# Antibody Fv variants against restriction alleviation protein

Target, restriction alleviation protein: MVEMDNLKPCPFCGGEVAIAEGGYRQTRWMYVTRGNKENRCNCYVIMESKTYNFDSSEKDKEKIKADLIEAWNKRIYKS

Starting Fv, numbered sequentially along each chain: VH: QVQLVQSGAEVKKPGSSVKVSCKASGGTFRNFMIHWVRQAPGQGLEWIGRIIQFNDSTNYNQKFKGRATITADKSTSTAYMELSSLRSEDTAVYYCARHNYYTLKEDEYWGQGTLVTVSS VL: QIQLTQSPSSLSASVGDRVTITCSASSSLSGLYWYQQKPGKAPKAWIYYTSTLASGVPSRFSGSGSGTDYTLTISSLQPEDFATYYCQQYYNDLVTFGGGTKVEIK

Structure prediction before any mutation:
Amino acid sequence: MVEMDNLKPCPFCGGEVAIAEGGYRQTRWMYVTRGNKENRCNCYVIMESKTYNFDSSEKDKEKIKADLIEAWNKRIYKS
Amino acid sequence: QVQLVQSGAEVKKPGSSVKVSCKASGGTFRNFMIHWVRQAPGQGLEWIGRIIQFNDSTNYNQKFKGRATITADKSTSTAYMELSSLRSEDTAVYYCARHNYYTLKEDEYWGQGTLVTVSS
Amino acid sequence: QIQLTQSPSSLSASVGDRVTITCSASSSLSGLYWYQQKPGKAPKAWIYYTSTLASGVPSRFSGSGSGTDYTLTISSLQPEDFATYYCQQYYNDLVTFGGGTKVEIK
């Protein structure tokens, strides 16, 4: 719950974003995309994490998630 | 319902190129991973490569590197596979297969196949 | 690159027989996939993640294995099970298919 407070809205439209998980076979990744709320992003934005295996440790997954959040929140220009 | 409809059969001469299309319907337009697989008459399945429609990321079986080009047109939900410098051993049925990429569900759909015949 | 070797390449069995098809990998896998293909048709996903049946697959089919050795088993062969079965793996963003096992019913 606290980590969701750290996820900034879409820099293009200001809409809500969320983190989801995708995969193909044993390969997994997390990604930032439109959220589920009424004010959700409509830009169809996607930012992907690096890949991990379906049996990767929770500690490794949490680090990958944190790195994704950090990358998403990085703003070169204020908008 | 998800459907993959491929272009029709082709007869080609050696040295020419072929471009097979695969039009997808259903699902969201950003969650496709499209694989191309061929099968020569009486032979097994052979993976050519794949594309991720969202970012056009491709990867190929090394056997086809330099001859195969996989592309996608997001506006029409269509993927393409072009094979150049055709030889008789390229005679095969060419399939596209669609996978979800942005979910963990193992749903996949196959096109009907496209026969490409390479003969003099 | 991982190679998949299927065995046998073909077999003939009677309705009701227990049939086992094997797939051996050149390196350890974290899971294996199976396809069924009937003549003139596209392949169908049959078994995911070694042992999870795809939707609509009859319960007489099962998959098992780990490491380099995997099996597909049909507990009681039916006439509609005539097909060629392919194992498949995905590793390092590359896909490999086995050579196939053709199942013929006597």

All structures and binding effects are model predictions, and experiments might show something different.

## Heavy-chain T103L

Heavy-chain Thr103 forms a backbone-to-backbone hydrogen bond with target Gly23. The predicted grip of the T103L mutant on the target loosens, so the starting design remains the template, the best design so far. Leucine only grazes target Gly22 and Gly23. The lost backbone bond probably outweighs new hydrogen bonds from light-chain Ser30 and Gly31 to target Gln26.

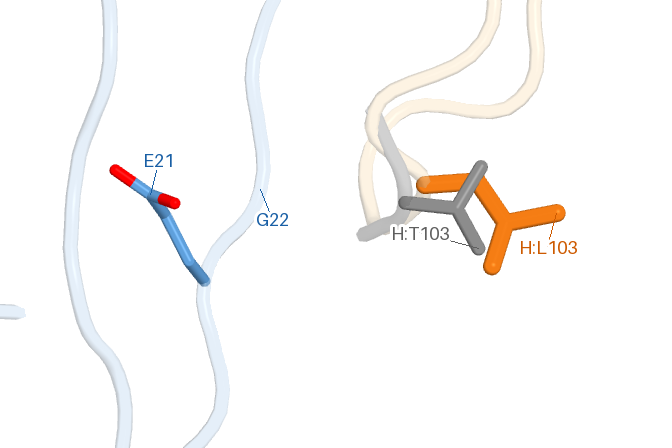
Heavy-chain T103L beside target Glu21 and Gly22, with the old side chain gray, the new one orange and target residues blue. Throughout, dashed lines are the polar contacts of just the one model drawn; some don't hold up in repeat predictions, and the text doesn't count them.

## Heavy-chain F54Y/light-chain Y49D

Heavy-chain Phe54 rests on target Ile46. Light-chain Tyr49 lies against target Arg25 and Gln26 and hydrogen-bonds to Arg28 and the Arg25 backbone. The double swap severely compromises predicted affinity and is dropped. No reliable bound arrangement emerges. Aspartate may be too short to replace the tyrosine, but the two effects cannot be separated here.

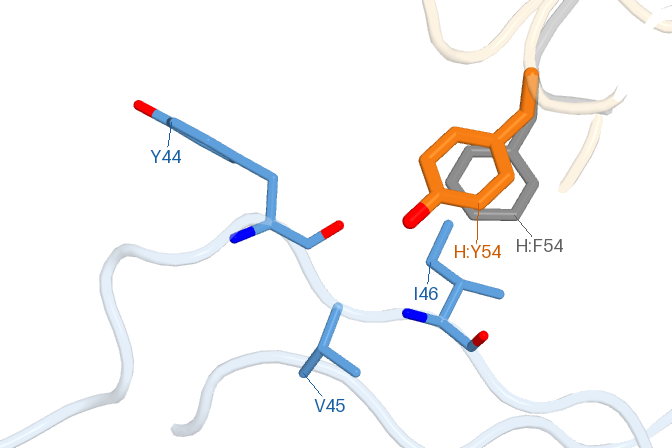
Heavy-chain F54Y, laid onto the template's pose, near target Tyr44, Val45 and Ile46.

## Heavy-chain F54Y/Y102F

Heavy-chain Phe54 touches target Ile46, while heavy-chain Tyr102 contacts target Tyr31, Ile46 and Glu48, hydrogen-bonding to Glu48 and, through its own backbone, to Tyr31. With F54Y/Y102F, the modelled binder appears to bind more tightly, and it becomes the template.

Heavy-chain Tyr54 takes over the packing and hydrogen bond at target Glu48, while Phe102 keeps its hold on target Tyr31 and Ile46. Heavy-chain Tyr101 loses its backbone bond to target Gly23. The pair effectively moves a hydroxyl between loops, perhaps to a better position for the carboxylate.

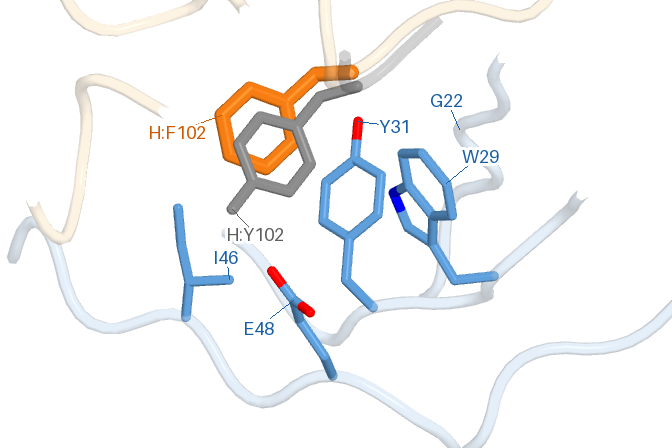
Heavy-chain Y102F among target Gly22, Trp29, Tyr31, Ile46 and Glu48.

## Light-chain Y90I

Light-chain Tyr90 lies against target Tyr24 and Arg25, and its backbone hydrogen-bonds to Gln26. Prediction places Y90I below the template. Isoleucine still meets target Tyr24 and Arg25, but the backbone bond disappears, as does the packing of heavy-chain Tyr54 on target Glu48. A short, branched side chain probably fits here less well than a flat ring.

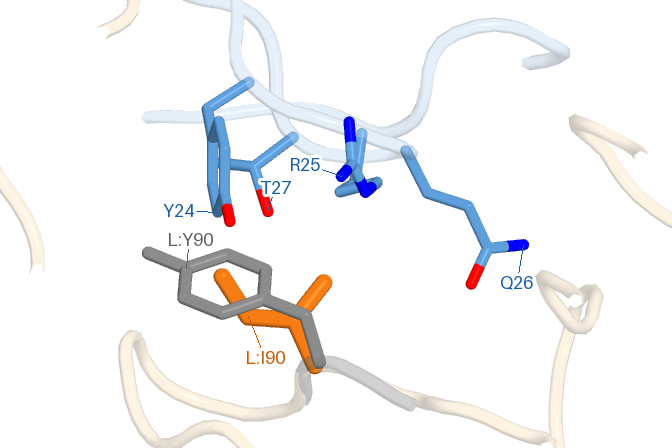
Light-chain Y90I beside target Tyr24, Arg25, Gln26 and Thr27.

## Heavy-chain M33G/light-chain Q88M

Heavy-chain Met33 presses on target Tyr24, and light-chain Gln88 hydrogen-bonds to target Arg25. M33G/Q88M is expected to make a far looser binder than the template, and the complex cannot be modelled with confidence. Glycine offers no side chain for packing and methionine is a poor hydrogen-bond partner, so either swap could be responsible.

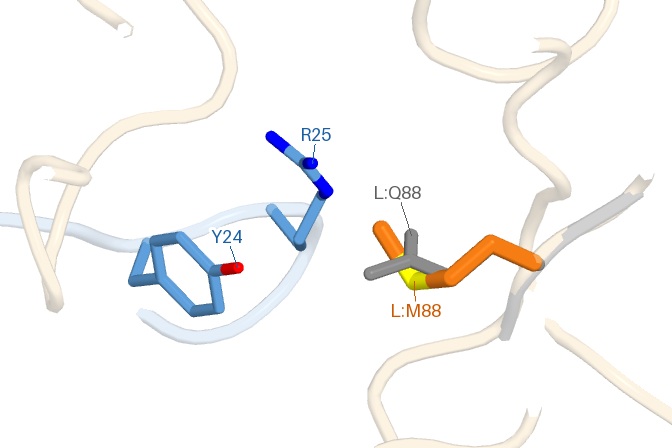
Light-chain Q88M, superimposed on the template's pose, near target Tyr24 and Arg25.

## Heavy-chain F102M/light-chain Q88Y

Heavy-chain Phe102 sits on target Tyr31 and Ile46, and light-chain Gln88 bonds to target Arg25. The mutant complex is predicted to hold together less tightly than the template's. Methionine preserves the phenylalanine's contacts, whereas the new tyrosine leans on target Arg25 and hydrogen-bonds to Tyr24 instead. Heavy-chain His35 and Tyr101 lose their bonds to target Tyr24 and Trp29, respectively. This rearranged polar network may be the cost, though neither swap is isolated.

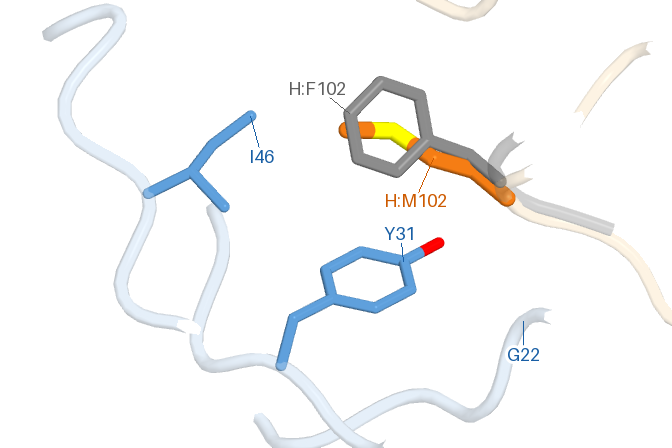
Heavy-chain F102M beside target Gly22, Tyr31 and Ile46.

## Heavy-chain H99I

Heavy-chain His99 contacts target Tyr24 and hydrogen-bonds to the Gly23 backbone. The computed grip of the H99I mutant loosens. Isoleucine keeps only the Tyr24 contact, and heavy-chain His35 loses both its packing and its hydrogen bond to that target residue. Replacing a ring with a branched side chain may distort the pocket around the tyrosine.

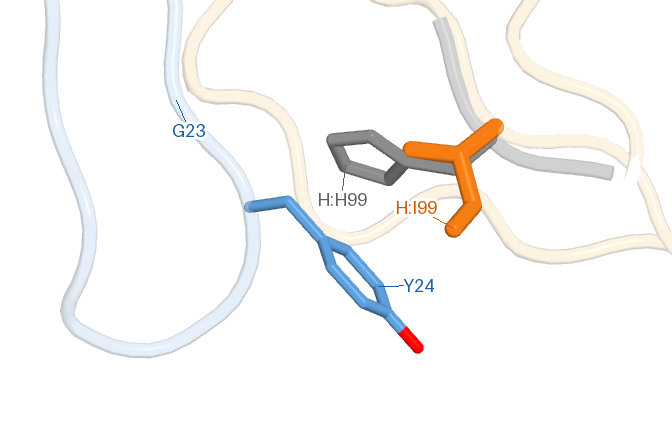
Heavy-chain H99I beside target Gly23 and Tyr24.

## Heavy-chain F102W/light-chain Y49D

Heavy-chain Phe102 covers target Tyr31 and Ile46, while light-chain Tyr49 engages target Arg25 and Arg28. F102W/Y49D sharply reduces predicted affinity and leaves no dependable pose. Tryptophan may crowd its site, but both mutants carrying Y49D fare badly, suggesting that a negative charge near these arginines cannot replace the tyrosine's ring and reach.

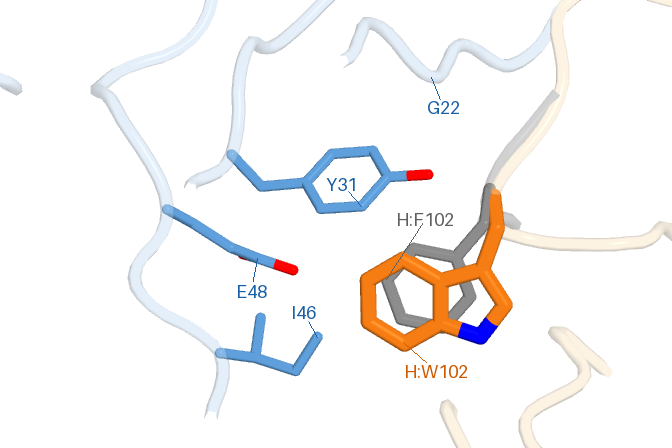
Heavy-chain F102W with target Gly22, Tyr31, Ile46 and Glu48.

## Heavy-chain T103S

Heavy-chain Thr103 pairs with target Gly23, backbone to backbone. With T103S, the modelled binder appears to bind about as tightly, and the template keeps threonine. Serine preserves the bond, so the threonine methyl group probably contributes little.

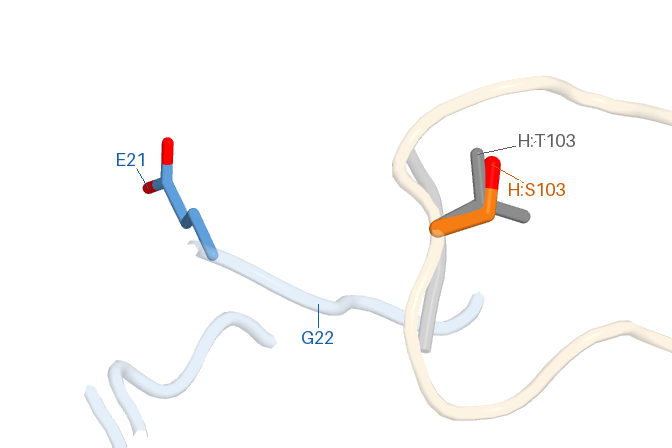
Heavy-chain T103S near target Glu21 and Gly22.

## Heavy-chain T103W/light-chain Y90Q

Heavy-chain Thr103 bonds to target Gly23, and light-chain Tyr90 meets target Tyr24, Arg25 and Gln26. Computation ranks T103W/Y90Q below the template. Both new residues retain these contacts, and glutamine adds a hydrogen bond to target Thr27. However, heavy-chain His35, heavy-chain Tyr54 and light-chain Tyr33 lose bonds to target Tyr24, Glu48 and Gln26, respectively. These indirect losses may outweigh the gains, and either swap could cause them.

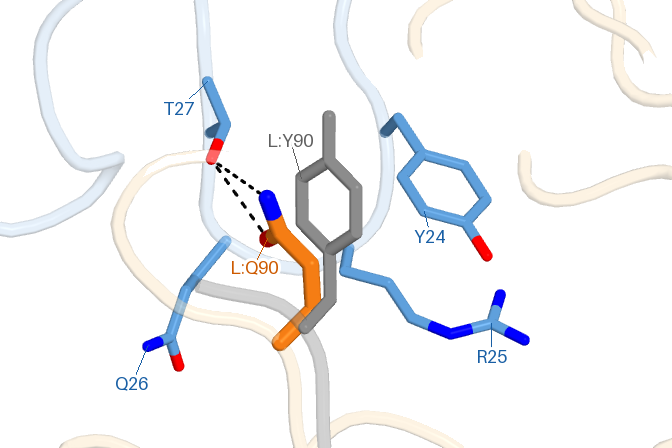
Light-chain Y90Q beside target Tyr24, Arg25, Gln26 and Thr27.

## Heavy-chain Y54D/light-chain Y90M

Heavy-chain Tyr54 rests on target Ile46 and bonds to Glu48, while light-chain Tyr90 lines target Tyr24 and Arg25. Y54D/Y90M is predicted to make a much looser binder than the template, with no trustworthy placement on the target. Aspartate plausibly repels target Glu48, and losing both aromatic rings may add to the cost.

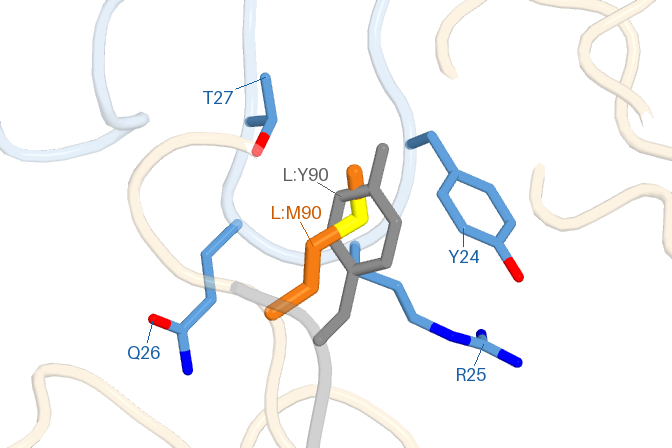
Light-chain Y90M with target Tyr24, Arg25, Gln26 and Thr27.

## Heavy-chain H99L/light-chain Y33Q

Heavy-chain His99 contacts target Gly23 and Tyr24. Light-chain Tyr33 lies along target Arg25 and hydrogen-bonds to the Gln26 backbone and side chain. The mutant complex is computed to bind far less tightly than the template's, and its geometry is uncertain. Removing rings beside both target Tyr24 and Arg25 may leave that stretch poorly enclosed.

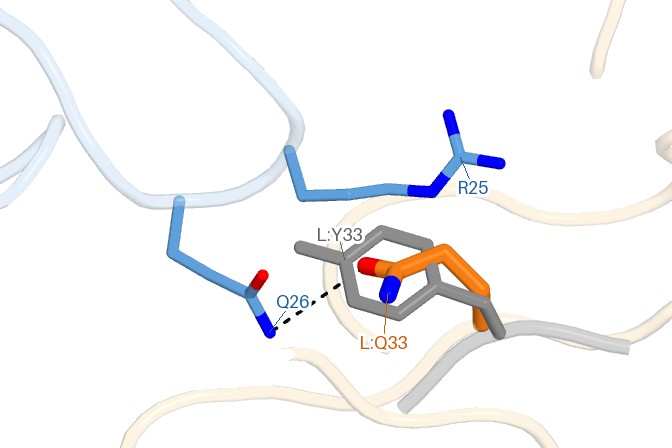
Light-chain Y33Q with target Arg25 and Gln26.

## Heavy-chain L104T

Heavy-chain Leu104 sits against target Glu21, Gly22 and Arg28. The predicted grip of the L104T mutant tightens, and the swap joins F54Y/Y102F in the template. Threonine touches the same residues, so the contacts do not explain the gain. A compact side chain may suit this charged patch better than a large, greasy one.

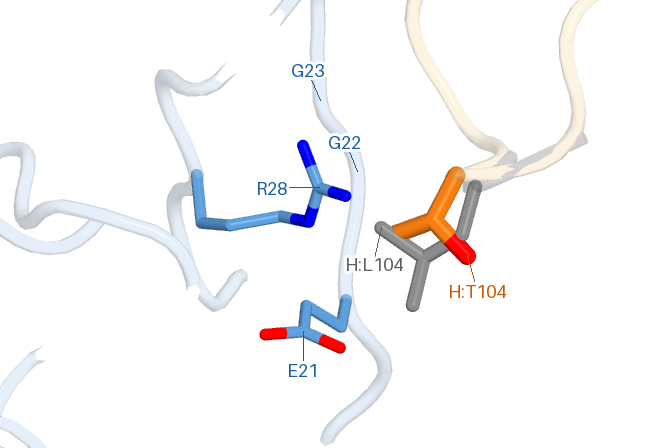
Heavy-chain L104T among target Glu21, Gly22, Gly23 and Arg28.

## Light-chain Y48E

Light-chain Tyr48, a framework residue, only brushes target Arg25. Y48E largely spares predicted affinity but is not carried forward. Glutamate finds no stable target contact despite the nearby arginine. Light-chain Ser30 gains a bond to target Asn53 while light-chain Tyr33 loses its bond to the target Gln26 backbone, changes that may cancel.

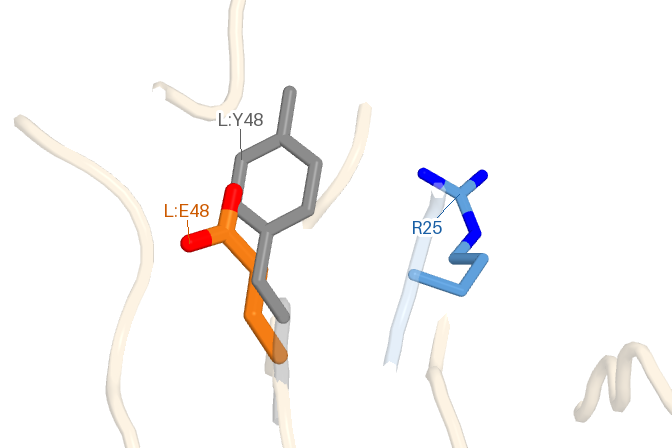
Light-chain Y48E near target Arg25.

## Heavy-chain F102I

Heavy-chain Phe102 spans target Tyr31 and Ile46. Prediction places F102I far below the template. Isoleucine keeps the packing and backbone hydrogen bond with target Tyr31 but no longer reaches Ile46. Bridging both residues therefore seems important, and a shorter side chain branched near the backbone appears ill suited to it.

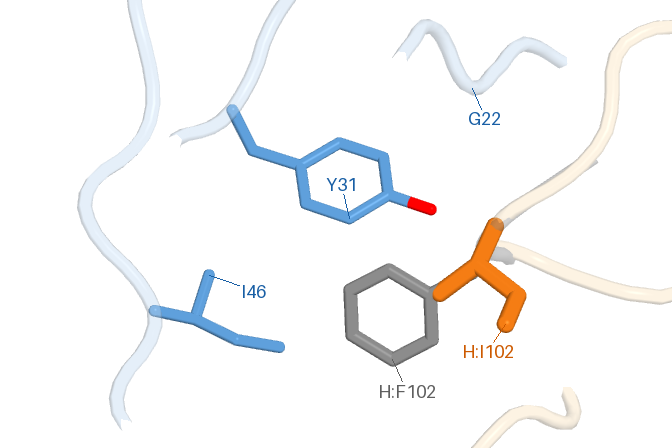
Heavy-chain F102I beside target Gly22, Tyr31 and Ile46.

## Light-chain S30A

Light-chain Ser30 makes only glancing contact with target Gln26 and Asn53. S30A is expected to leave binding neither appreciably tighter nor looser, and the template keeps serine. Alanine still skims target Gln26, suggesting that the hydroxyl matters little in this template.

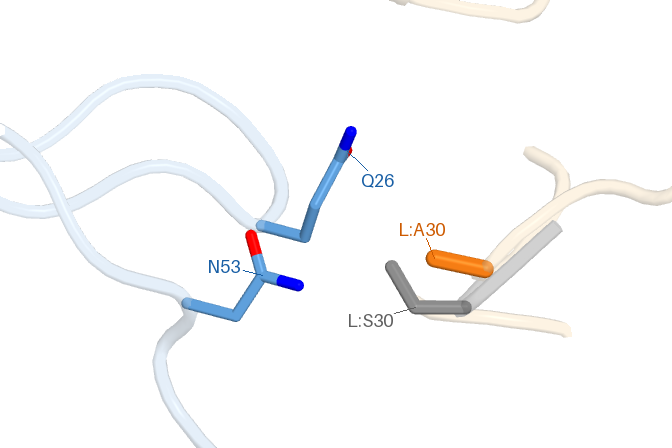
Light-chain S30A near target Gln26 and Asn53.

## Heavy-chain H99F/T104P

Heavy-chain His99 touches target Tyr24 and bonds to the Gly23 backbone, while heavy-chain Thr104 meets target Glu21, Gly22 and Arg28. The mutant complex is predicted to bind more tightly than the template's, and both swaps are kept.

Phenylalanine lies against target Tyr24 without the histidine's hydrogen bond, and proline contacts target Gly22 and Arg28. The backbone pairing with target Gly23 shifts from heavy-chain Thr103 to Tyr101, which gives up its bond to target Trp29. Heavy-chain Glu106 gains a bond to the target Arg25 backbone. The larger ring may fill the pocket better, and proline may stiffen the loop, but neither can be credited alone.

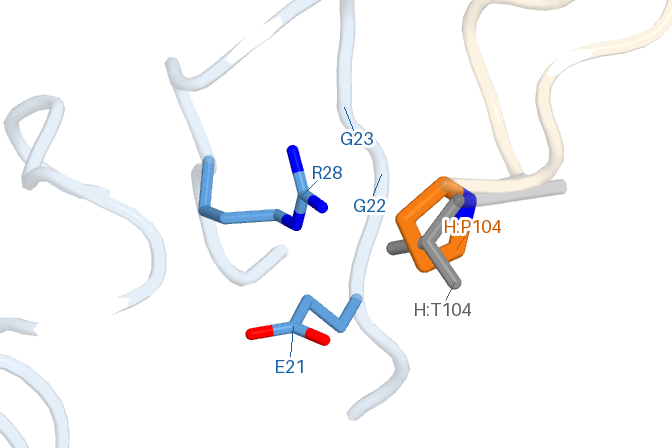
Heavy-chain T104P among target Glu21, Gly22, Gly23 and Arg28.

## Heavy-chain F54Y/H99F/Y102F/L104P

The best design overall combines these four swaps with an unchanged light chain. It is predicted to bind far better than the starting Fv, and its interface is modelled with confidence.

Final Fv: VH: QVQLVQSGAEVKKPGSSVKVSCKASGGTFRNFMIHWVRQAPGQGLEWIGRIIQYNDSTNYNQKFKGRATITADKSTSTAYMELSSLRSEDTAVYYCARFNYFTPKEDEYWGQGTLVTVSS VL: QIQLTQSPSSLSASVGDRVTITCSASSSLSGLYWYQQKPGKAPKAWIYYTSTLASGVPSRFSGSGSGTDYTLTISSLQPEDFATYYCQQYYNDLVTFGGGTKVEIK

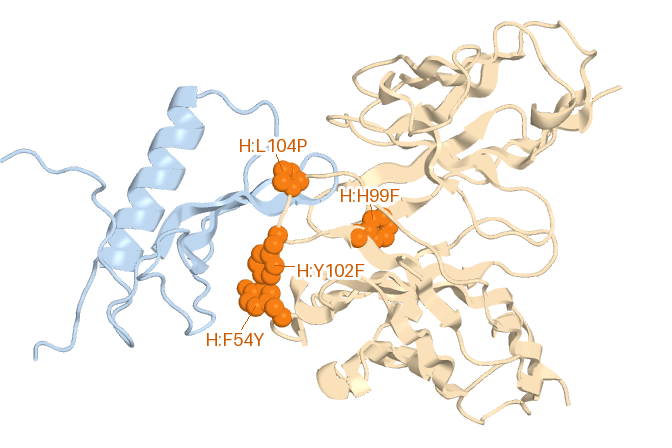
The whole final complex, with the target pale blue, the binder pale orange and side chains that differ from the start as orange spheres.

The predictions favor a binder that encloses target Tyr24 and Arg25. Heavy-chain Met33, His35 and a ring at position 99 surround the tyrosine, together with light-chain Tyr90. The arginine takes salt bridges from heavy-chain Glu106 and Glu108, hydrogen bonds from light-chain Tyr35 and Gln88, and aromatic packing from light-chain Tyr33, Tyr49 and Tyr90.

At target Tyr31, Ile46 and Glu48, they favor heavy-chain Phe102 paired with Tyr54, with heavy-chain Tyr54 and Tyr101 both bonding to the glutamate. Heavy-chain position 104 does best with a compact residue, threonine or, alongside Phe99, proline. Threonine or serine suits heavy-chain position 103, in a loop that keeps a backbone bond to target Gly23.

Light-chain positions 30 and 48 tolerate the swaps tried. The predictions disfavor isoleucine in place of the rings at heavy-chain 99 and 102 or light-chain 90, and leucine at heavy-chain 103. On the less certain evidence of paired swaps, they also disfavor aspartate at heavy-chain 54 or light-chain 49, and the loss of heavy-chain Met33, light-chain Tyr33 or light-chain Gln88.